# A nanobody against a death-on-curing family toxin

The binder covers a largely helical surface of a type II toxin-antitoxin system death-on-curing family toxin from a Candidatus Aenigmatarchaeota archaeon. Here hydrophobic side chains lie among charged ones, bordered by loops.

Target sequence: MTSHLTFENILELNRVLINQFGDGPAEIKDIGTLEFIIDKASMAKDIYREAAILLYEINTKHPFWGGNKRTAFEAAKIFLRSNNIKIKIDYDEALKFINKMASGKITYQKTLEWIKEIVVK

Starting nanobody (VHH): QVQLVESGGGSVQAGGSLRLSCAASGTISSFYVVGWFRQAPGKEREGVAALYPGIRFAYYADSVKGRFTVSLDNAKNTVYLQMNSLKPEDTALYYCAAPKRSSLGLVDEDDYDYWGQGTQVTVSA

Predicted structure:
């Protein structure tokens, strides 16, 4: 049985992360965009695709005024862990990857590949 | 310096219930995540459940889903692990843990920094 993050979970996650790291205003910019992303992620064919959609779409579609990169990253991590997927992350490399993704230099397919690479066997 | 203290362990027969408590010296709801772990003799420590207080989200290891529930009582500054339908394989030393606040979001959650001393749960057939 797959655990899923809700709209309210991700909304509150953005607020928590803004409060801790100061990544801009703790406000949703586009409710409809976030709702669409979550619906799309929930219909993914597997856990890795769901994580990749959360990471990619939040980071590139910017449903929030601030903290989109960090919210996307943490949402994907929490989702994977909540589904008992062990991950190991090189945070210097992850930050570079996520910055490239936000700037449009990383495709969804590359994001999916990266998600699979951080999984610990 | 944060201190975590577990309590509520004991001996029960299979099918029984126990409720474990995790108390903190600081405000427990301010942690990004509070995790429950267990370690049986001769085995590696494993995650049991996690609660993200700020986002009202919890998850469970497959072996305990439907039997264990994690919750927060803000008034008592305590996270609980309600364990129902206990089985002999649930016998272990149970710990609560939390990461440093400054490591939120960019630190591997497997690097929990604060740990309690553990409380023993023993389930007899």
């Amino acid at each position: 049985m797959t655990s899923h993050l809700t709209f309210e979970n991700i909304l509150e996650l953005n607020r928590v992360l803004i409060n801790q790291f100061g990544d801009g205003p703790a406000e949703i910019k586009d409710i409809g965009t976030l709702e669409f992303i979550i619906d799309k992620a929930s219909m993914a064919k597997d856990i890795y695709r769901e994580a990749a959609i959360l990471l990619y779409e939040i980071n590139t579609k910017h449903p929030f005024w601030g903290g989109n990169k960090r919210t996307a990253f943490e949402a994907a991590k929490i989702f994977l862990r909540s589904n008992n997927i062990k991950i190991k992350i090189d945070y210097d490399e992850a930050l570079k990857f996520i910055n490239k993704m936000a700037s449009g230099k990383i495709t969804y397919q590359k994001t999916l590949e990266w998600i699979k690479e951080i999984v610990v066997k | 310096q944060v201190q975590l203290v577990e309590s509520g362990g004991g001996s029960v027969q299979a099918g029984g219930s126990l409720r474990l408590s995790c108390a903190a010296s600081g405000t427990i709801s301010s942690f990004y995540v509070v995790g429950w772990f267990r370690q049986a003799p001769g085995k590696e420590r494993e995650g049991v459940a996690a609660l993200y207080p700020g986002i009202r989200f919890a998850y469970y290891a497959d072996s305990v889903k439907g039997r264990f529930t994690v919750s927060l009582d803000n008034a008592k500054n305590t996270v609980y692990l309600q364990m129902n339908s206990l089985k002999p394989e649930d016998t272990a030393l149970y710990y609560c843990a939390a990461p440093k606040r400054s490591s939120l979001g960019l630190v591997d959650e497997d690097d929990y920094d604060y740990w309690g001393q553990g409380t023993q749960v023993t389930v007899s057939a």

All effects on binding described here, like the structures themselves, come from computational prediction rather than experiment. Numbering is sequential along each chain, and residues belong to the binder unless assigned to the target.

## Step 1: Glycine in place of Arg56

Arg56, in CDR2, forms a salt bridge with target Glu12. The change is a predicted loss, and the starting design remains the running best. Glycine makes no lasting contact, suggesting that the charge pair helps at this stage.

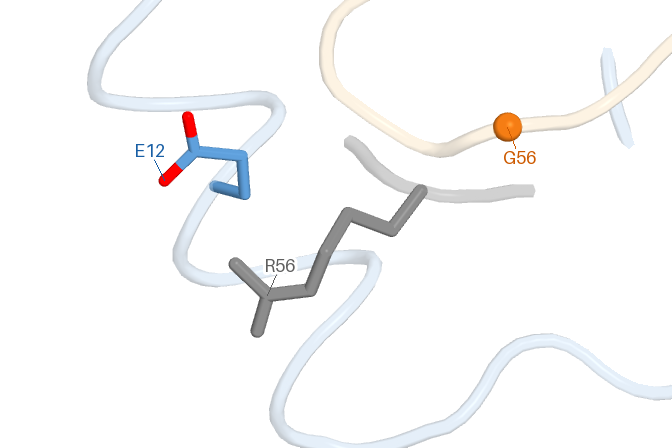
Glycine (orange) in place of Arg56 (gray), with target Glu12 (blue). These views use one predicted model apiece and draw its polar contacts as dashes; only those that persist from model to model count as bonds in the text.

## Step 2: Methionine in place of Phe57, glutamine in place of Tyr59

In CDR2, Phe57 rests against target Leu5, Asn9, Ile78 and Ser82, and Tyr59 against target Arg81 and Ser82. The modelled interface deteriorates sharply, and both changes are dropped. Methionine retains only target Leu5 and Ile78, glutamine only target Arg81, and the binder shifts. One or both rings probably help seat it.

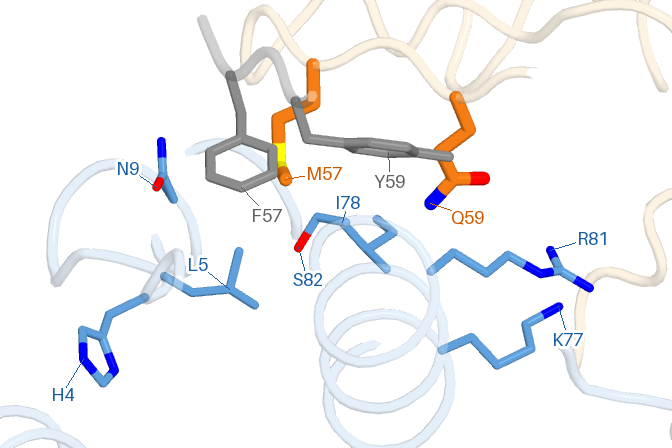
Methionine and glutamine in place of Phe57 and Tyr59, with target Leu5, Ile78 and Arg81.

## Step 3: Alanine in place of Lys100

Lys100, in CDR3, has no stable partner on the target. Its replacement is computed to be favorable and is carried forward. Alanine has no partner either, so the contacts leave this result unexplained.

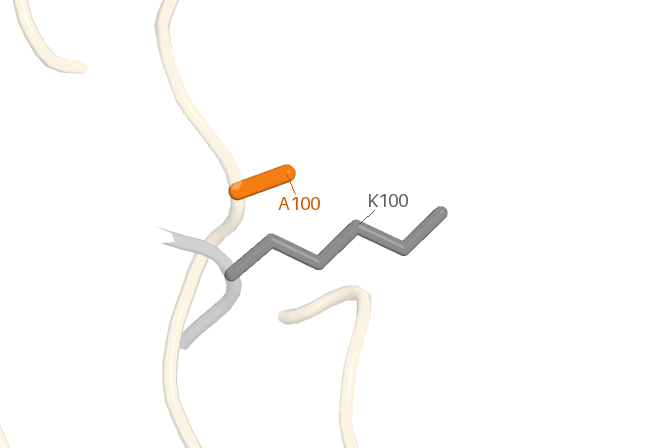
Alanine in place of Lys100, with no target residue close enough to draw.

## Step 4: Glutamine, alanine, threonine and glutamate in place of Pro99, Ser102, Ser103 and Asp111

Of these CDR3 residues, only Ser102 reaches the target, grazing its Gln20 and Phe21. The combination is predicted to boost binding and becomes the running best.

The backbones of Ala102 and Thr103 hydrogen-bond to target Gln20 and Lys77, respectively, while Val107 loses its bond to that lysine. Ala102 also meets target Phe21, Glu111 forms a salt bridge with target Arg81, and Gln99 stays unengaged. The loop appears better anchored, although no single change can take the credit.

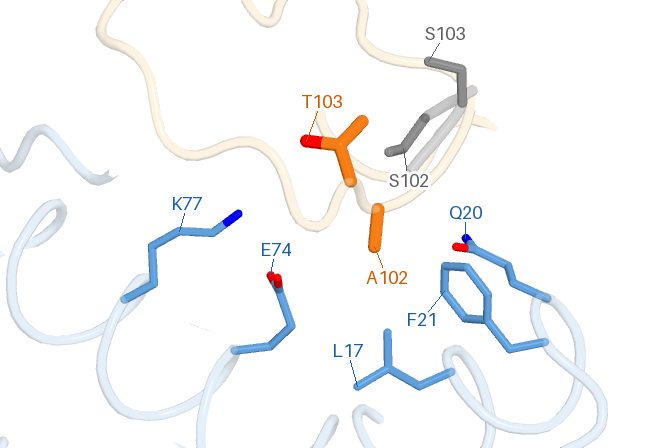
Alanine and threonine in place of Ser102 and Ser103, the old binder overlaid on the new pose, with target Gln20, Phe21 and Lys77.

## Step 5: Histidines in place of Tyr32, Ile55 and Ala102, glutamate in place of Asp108

Tyr32, in CDR1, covers target Leu13 and Val16 and hydrogen-bonds to target Glu74. Ile55, in CDR2, engages target Asn9, Glu12 and Leu13. Ala102 holds target Gln20 and Phe21, and Asp108 brushes target Arg81 and Ile87.

A large predicted loss rules this variant out. It cannot be placed reliably on the target, so its contacts are unknown; polar histidines may suit the hydrophobic patches poorly.

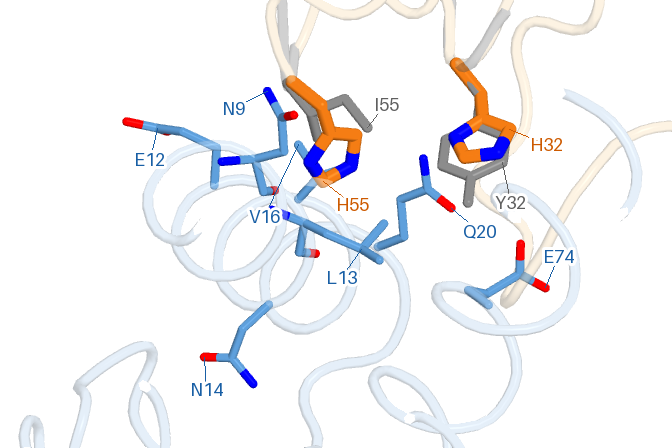
Histidines in place of Ile55 and Tyr32, overlaid on the earlier pose, with target Leu13, Val16 and Glu74.

## Step 6: Serine in place of Tyr52, leucines in place of Arg56 and Arg101, asparagine in place of Asp108

Tyr52, in CDR2, leans on target Ile78, and Arg56 pairs with target Glu12. In CDR3, Arg101 hydrogen-bonds to the backbone of target Gln20, while Asp108 is marginal. The variant is expected to be a much weaker binder and is discarded. Ser52 and Asn108 disengage, Leu56 skims target Asn9, and Leu101 touches target Gln20 without the bond. Lost packing and lost polar links may both contribute.

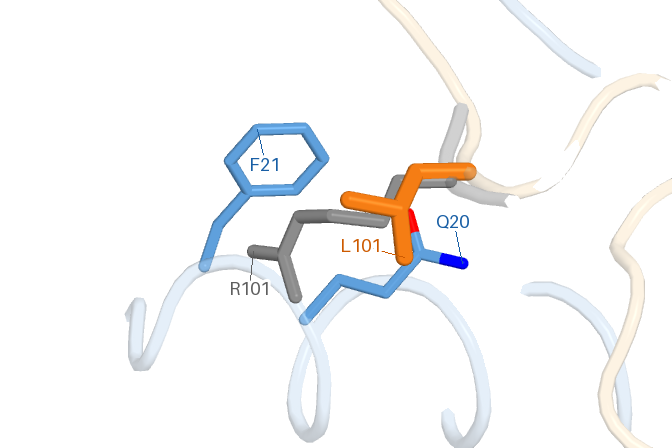
Leucine in place of Arg101, with target Gln20 and Phe21.

## Step 7: Phenylalanine, leucine, alanine and tyrosine in place of Arg56, Tyr59, Leu104 and Leu106

Arg56 contacts target Glu12, and Tyr59 target Arg81 and Ser82. In CDR3, Leu104 meets target Tyr91, and Leu106 target Phe73 and Ile89. Predicted binding is essentially unchanged, so the running best stands. The first three replacements keep those partners, while Tyr106 moves to target Lys88. Leucine seems able to supply the packing at position 59.

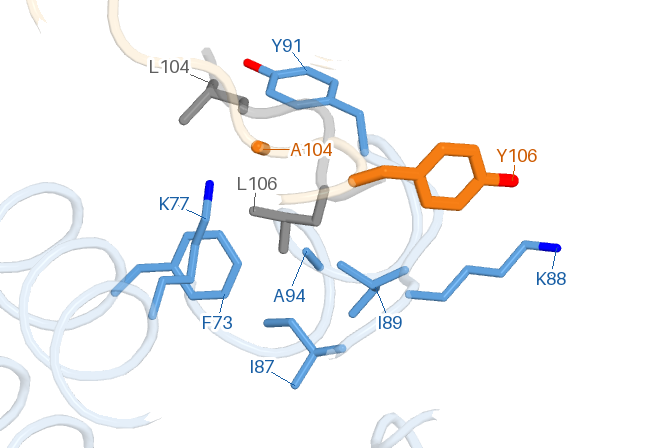
Tyrosine and alanine in place of Leu106 and Leu104, with target Phe73, Lys88 and Tyr91.

## Step 8: Tryptophans in place of Tyr52 and Ala102

Tyr52 adjoins target Ile78, and Ala102 target Gln20 and Phe21. The pair is computed to be strongly unfavorable and is not kept. Trp52 spreads onto target Arg81 and Ser82, while Trp102 loses the backbone bond and covers target Leu13, Val16, Leu17 and Phe21. Meanwhile Tyr32 leaves target Leu13 and Val16, and Tyr59 leaves target Arg81. The bulky rings apparently displace useful neighbors.

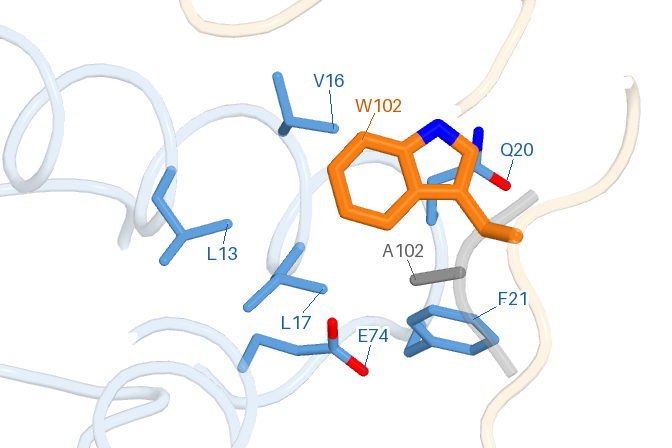
Tryptophan in place of Ala102, with target Leu13, Val16, Leu17 and Phe21.

## Step 9: Glycine in place of Arg56, aspartate in place of Glu111

Arg56 and Glu111 form salt bridges with target Glu12 and Arg81, respectively. The prediction holds level, and neither change is adopted. Glycine merely grazes target Asn9, but aspartate preserves its bridge, so either acid may serve at position 111.

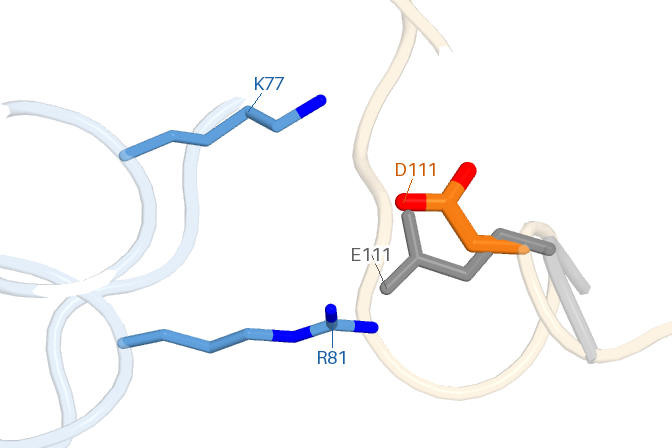
Aspartate in place of Glu111, with target Lys77 and Arg81.

## Step 10: Arginine in place of Phe57, valines in place of Ala100 and Thr103, glycine in place of Glu111

Phe57 sits among target Leu5, Asn9, Ile78 and Ser82. Ala100 brushes target Gln20, Thr103 bonds to target Lys77, and Glu111 pairs with target Arg81. These changes are predicted to diminish binding and are set aside. Arg57 hydrogen-bonds to target Ser3, His4 and Asn9 but abandons target Ile78 and Ser82. Val100 gains a backbone bond, Val103 loses one, and Gly111 has no bridge. The new bonds seemingly fail to repay the losses.

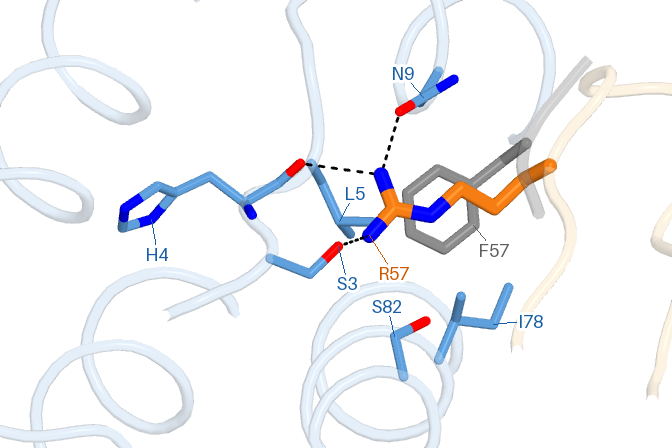
Arginine in place of Phe57, with target Ser3, His4, Asn9 and Ile78.

## Step 11: Glycine in place of Leu106, serine in place of Val107

Leu106 lies against target Phe73 and Ile89, sharing a backbone hydrogen bond with the latter; Val107 skims target Arg81. The modelled interface improves, giving a new running best. Glycine keeps the backbone bond, and serine remains peripheral. Elsewhere, Tyr32 reaches target Leu17, and framework Asp62 engages target Asn84 more closely. A slimmer loop may let the binder settle better.

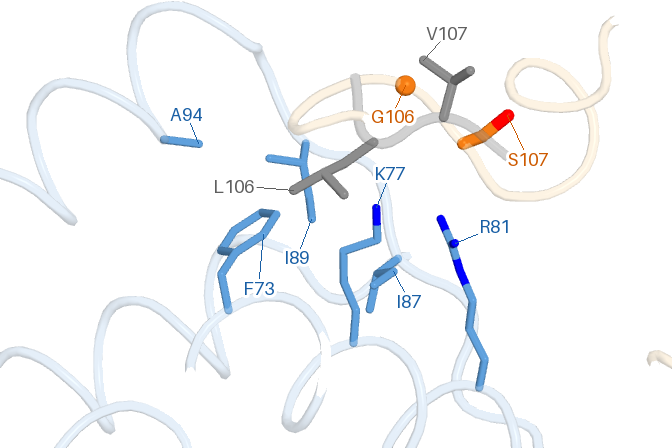
Glycine and serine in place of Leu106 and Val107, with target Phe73, Arg81 and Ile89.

## Step 12: Alanine in place of Gly54, serine in place of Arg101

Gly54, in CDR2, grazes target Glu12 and Val16; Arg101 bonds to target Gln20 and contacts target Phe21. The computed effect is neutral, leaving the running best in place. Alanine sits much as glycine does, and serine scarcely reaches target Gln20, suggesting that the arginine's contacts are dispensable.

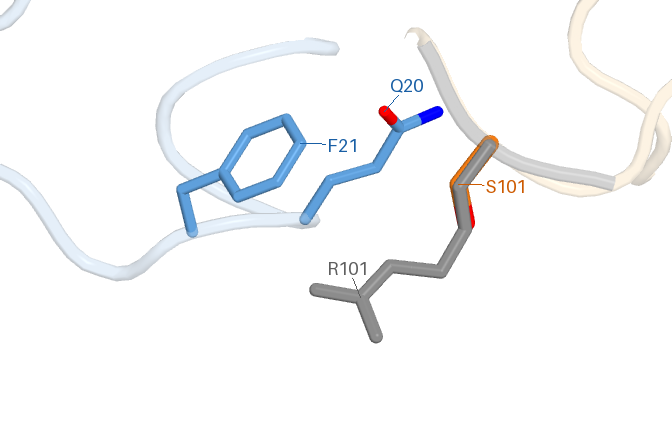
Serine in place of Arg101, with target Gln20 and Phe21.

## Step 13: Glycine in place of Arg56

Arg56 still pairs with target Glu12. Predicted binding hardly moves, and arginine is retained. Glycine loses the bridge, as in step 1, but the remodelled CDR3 may now make it less important.

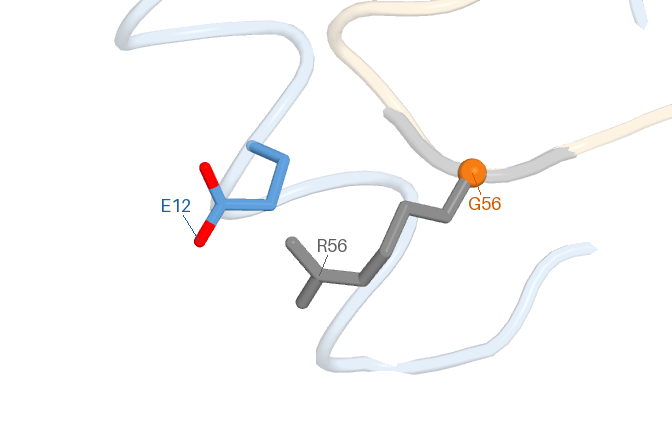
Glycine in place of Arg56, with target Glu12.

## Step 14: Serine in place of Arg56, leucine in place of Arg101

These arginines bond to target Glu12 and Gln20, respectively. The variant is expected to bind about as well and is not adopted. Serine brushes target Asn9, and leucine rests on target Gln20, implying that both polar links can be spared together.

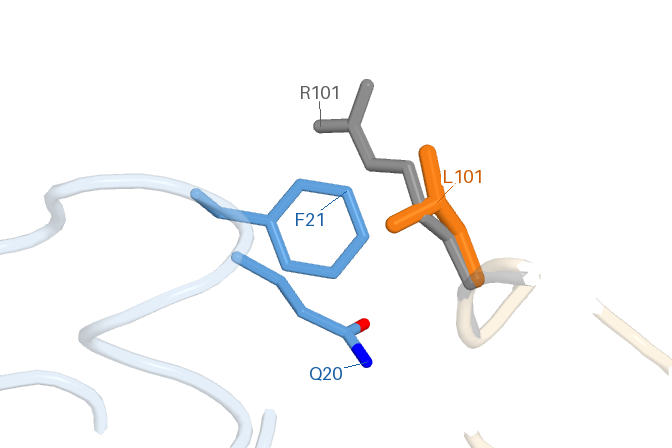
Leucine in place of Arg101, with target Gln20 and Phe21.

## Step 15: Lysine in place of Thr103

Thr103 hydrogen-bonds through its backbone to target Lys77. There is no appreciable predicted gain or loss, and threonine stays. Lysine keeps the bond, which probably explains the tolerance.

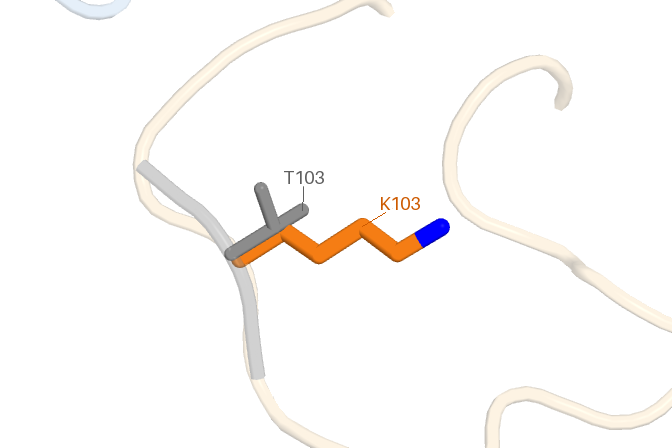
Lysine in place of Thr103, with no target residue close enough to draw.

## Step 16: Tryptophans in place of Tyr32 and Ser107, asparagine in place of Gly106, phenylalanine in place of Asp108

Tyr32 covers target Leu13, Val16 and Leu17 and bonds to target Glu74. Gly106 bonds to target Ile89, Ser107 is peripheral, and Asp108 now forms a salt bridge with target Arg81. The modelled interface deteriorates, and the changes are dropped.

Trp32 keeps the hydrophobic patch but loses target Glu74. Asn106 moves to target Asp90 and Tyr91, Trp107 makes only glancing contact, and Phe108 trades the bridge for packing around target Ile87. Framework backbone bonds to target Asn84 also vanish. Added bulk plausibly disrupts these polar anchors.

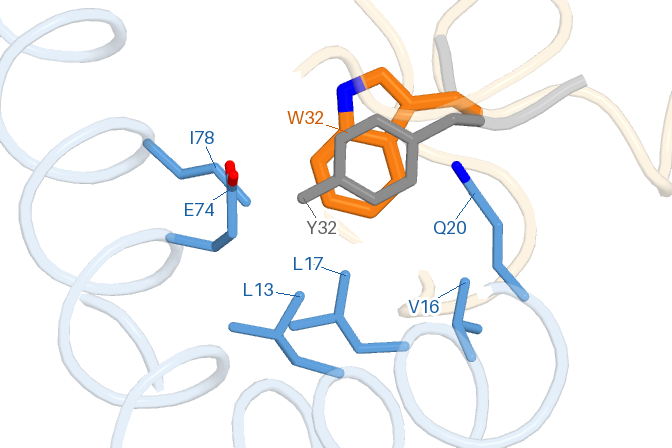
Tryptophan in place of Tyr32, with target Leu13, Val16, Glu74 and Ile78.

## The resulting design

The overall best comes from step 11 and is expected to be a far stronger binder than the start. Its changes all lie in CDR3: Gln99, Ala100, Ala102, Thr103, Gly106, Ser107 and Glu111.

Final sequence: QVQLVESGGGSVQAGGSLRLSCAASGTISSFYVVGWFRQAPGKEREGVAALYPGIRFAYYADSVKGRFTVSLDNAKNTVYLQMNSLKPEDTALYYCAAQARATLGGSDEDEYDYWGQGTQVTVSA

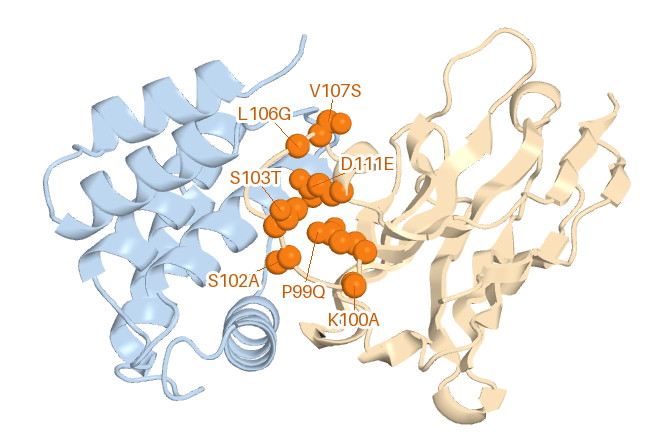
The final complex, with the target pale blue, the binder pale orange and the changed side chains as orange spheres.

## What this target wants

The predictions favor hydrophobic cover for the target's helices: Tyr32 and Ile55 around target Leu13, and Tyr52 and Phe57 around target Ile78. Tyrosine at position 32 also offers a hydroxyl to target Glu74. Position 59 appears to accept tyrosine or leucine, and framework Tyr60 and Asp62 hold target Asn84.

In CDR3, they favor backbone hydrogen bonds from positions 102, 103 and 106 to target Gln20, Lys77 and Ile89, with small residues at 102 and 106. Leu104 covers target Phe73, Tyr91 and Leu95, while acids at 108 and 111 complement the basic patch of target Lys77 and Arg81. With this loop in place, Arg56 and Arg101 appear replaceable.

The predictions disfavor bulky rings that crowd out existing contacts and polar replacements for the hydrophobic anchors, although both lessons rest on changes made in combination.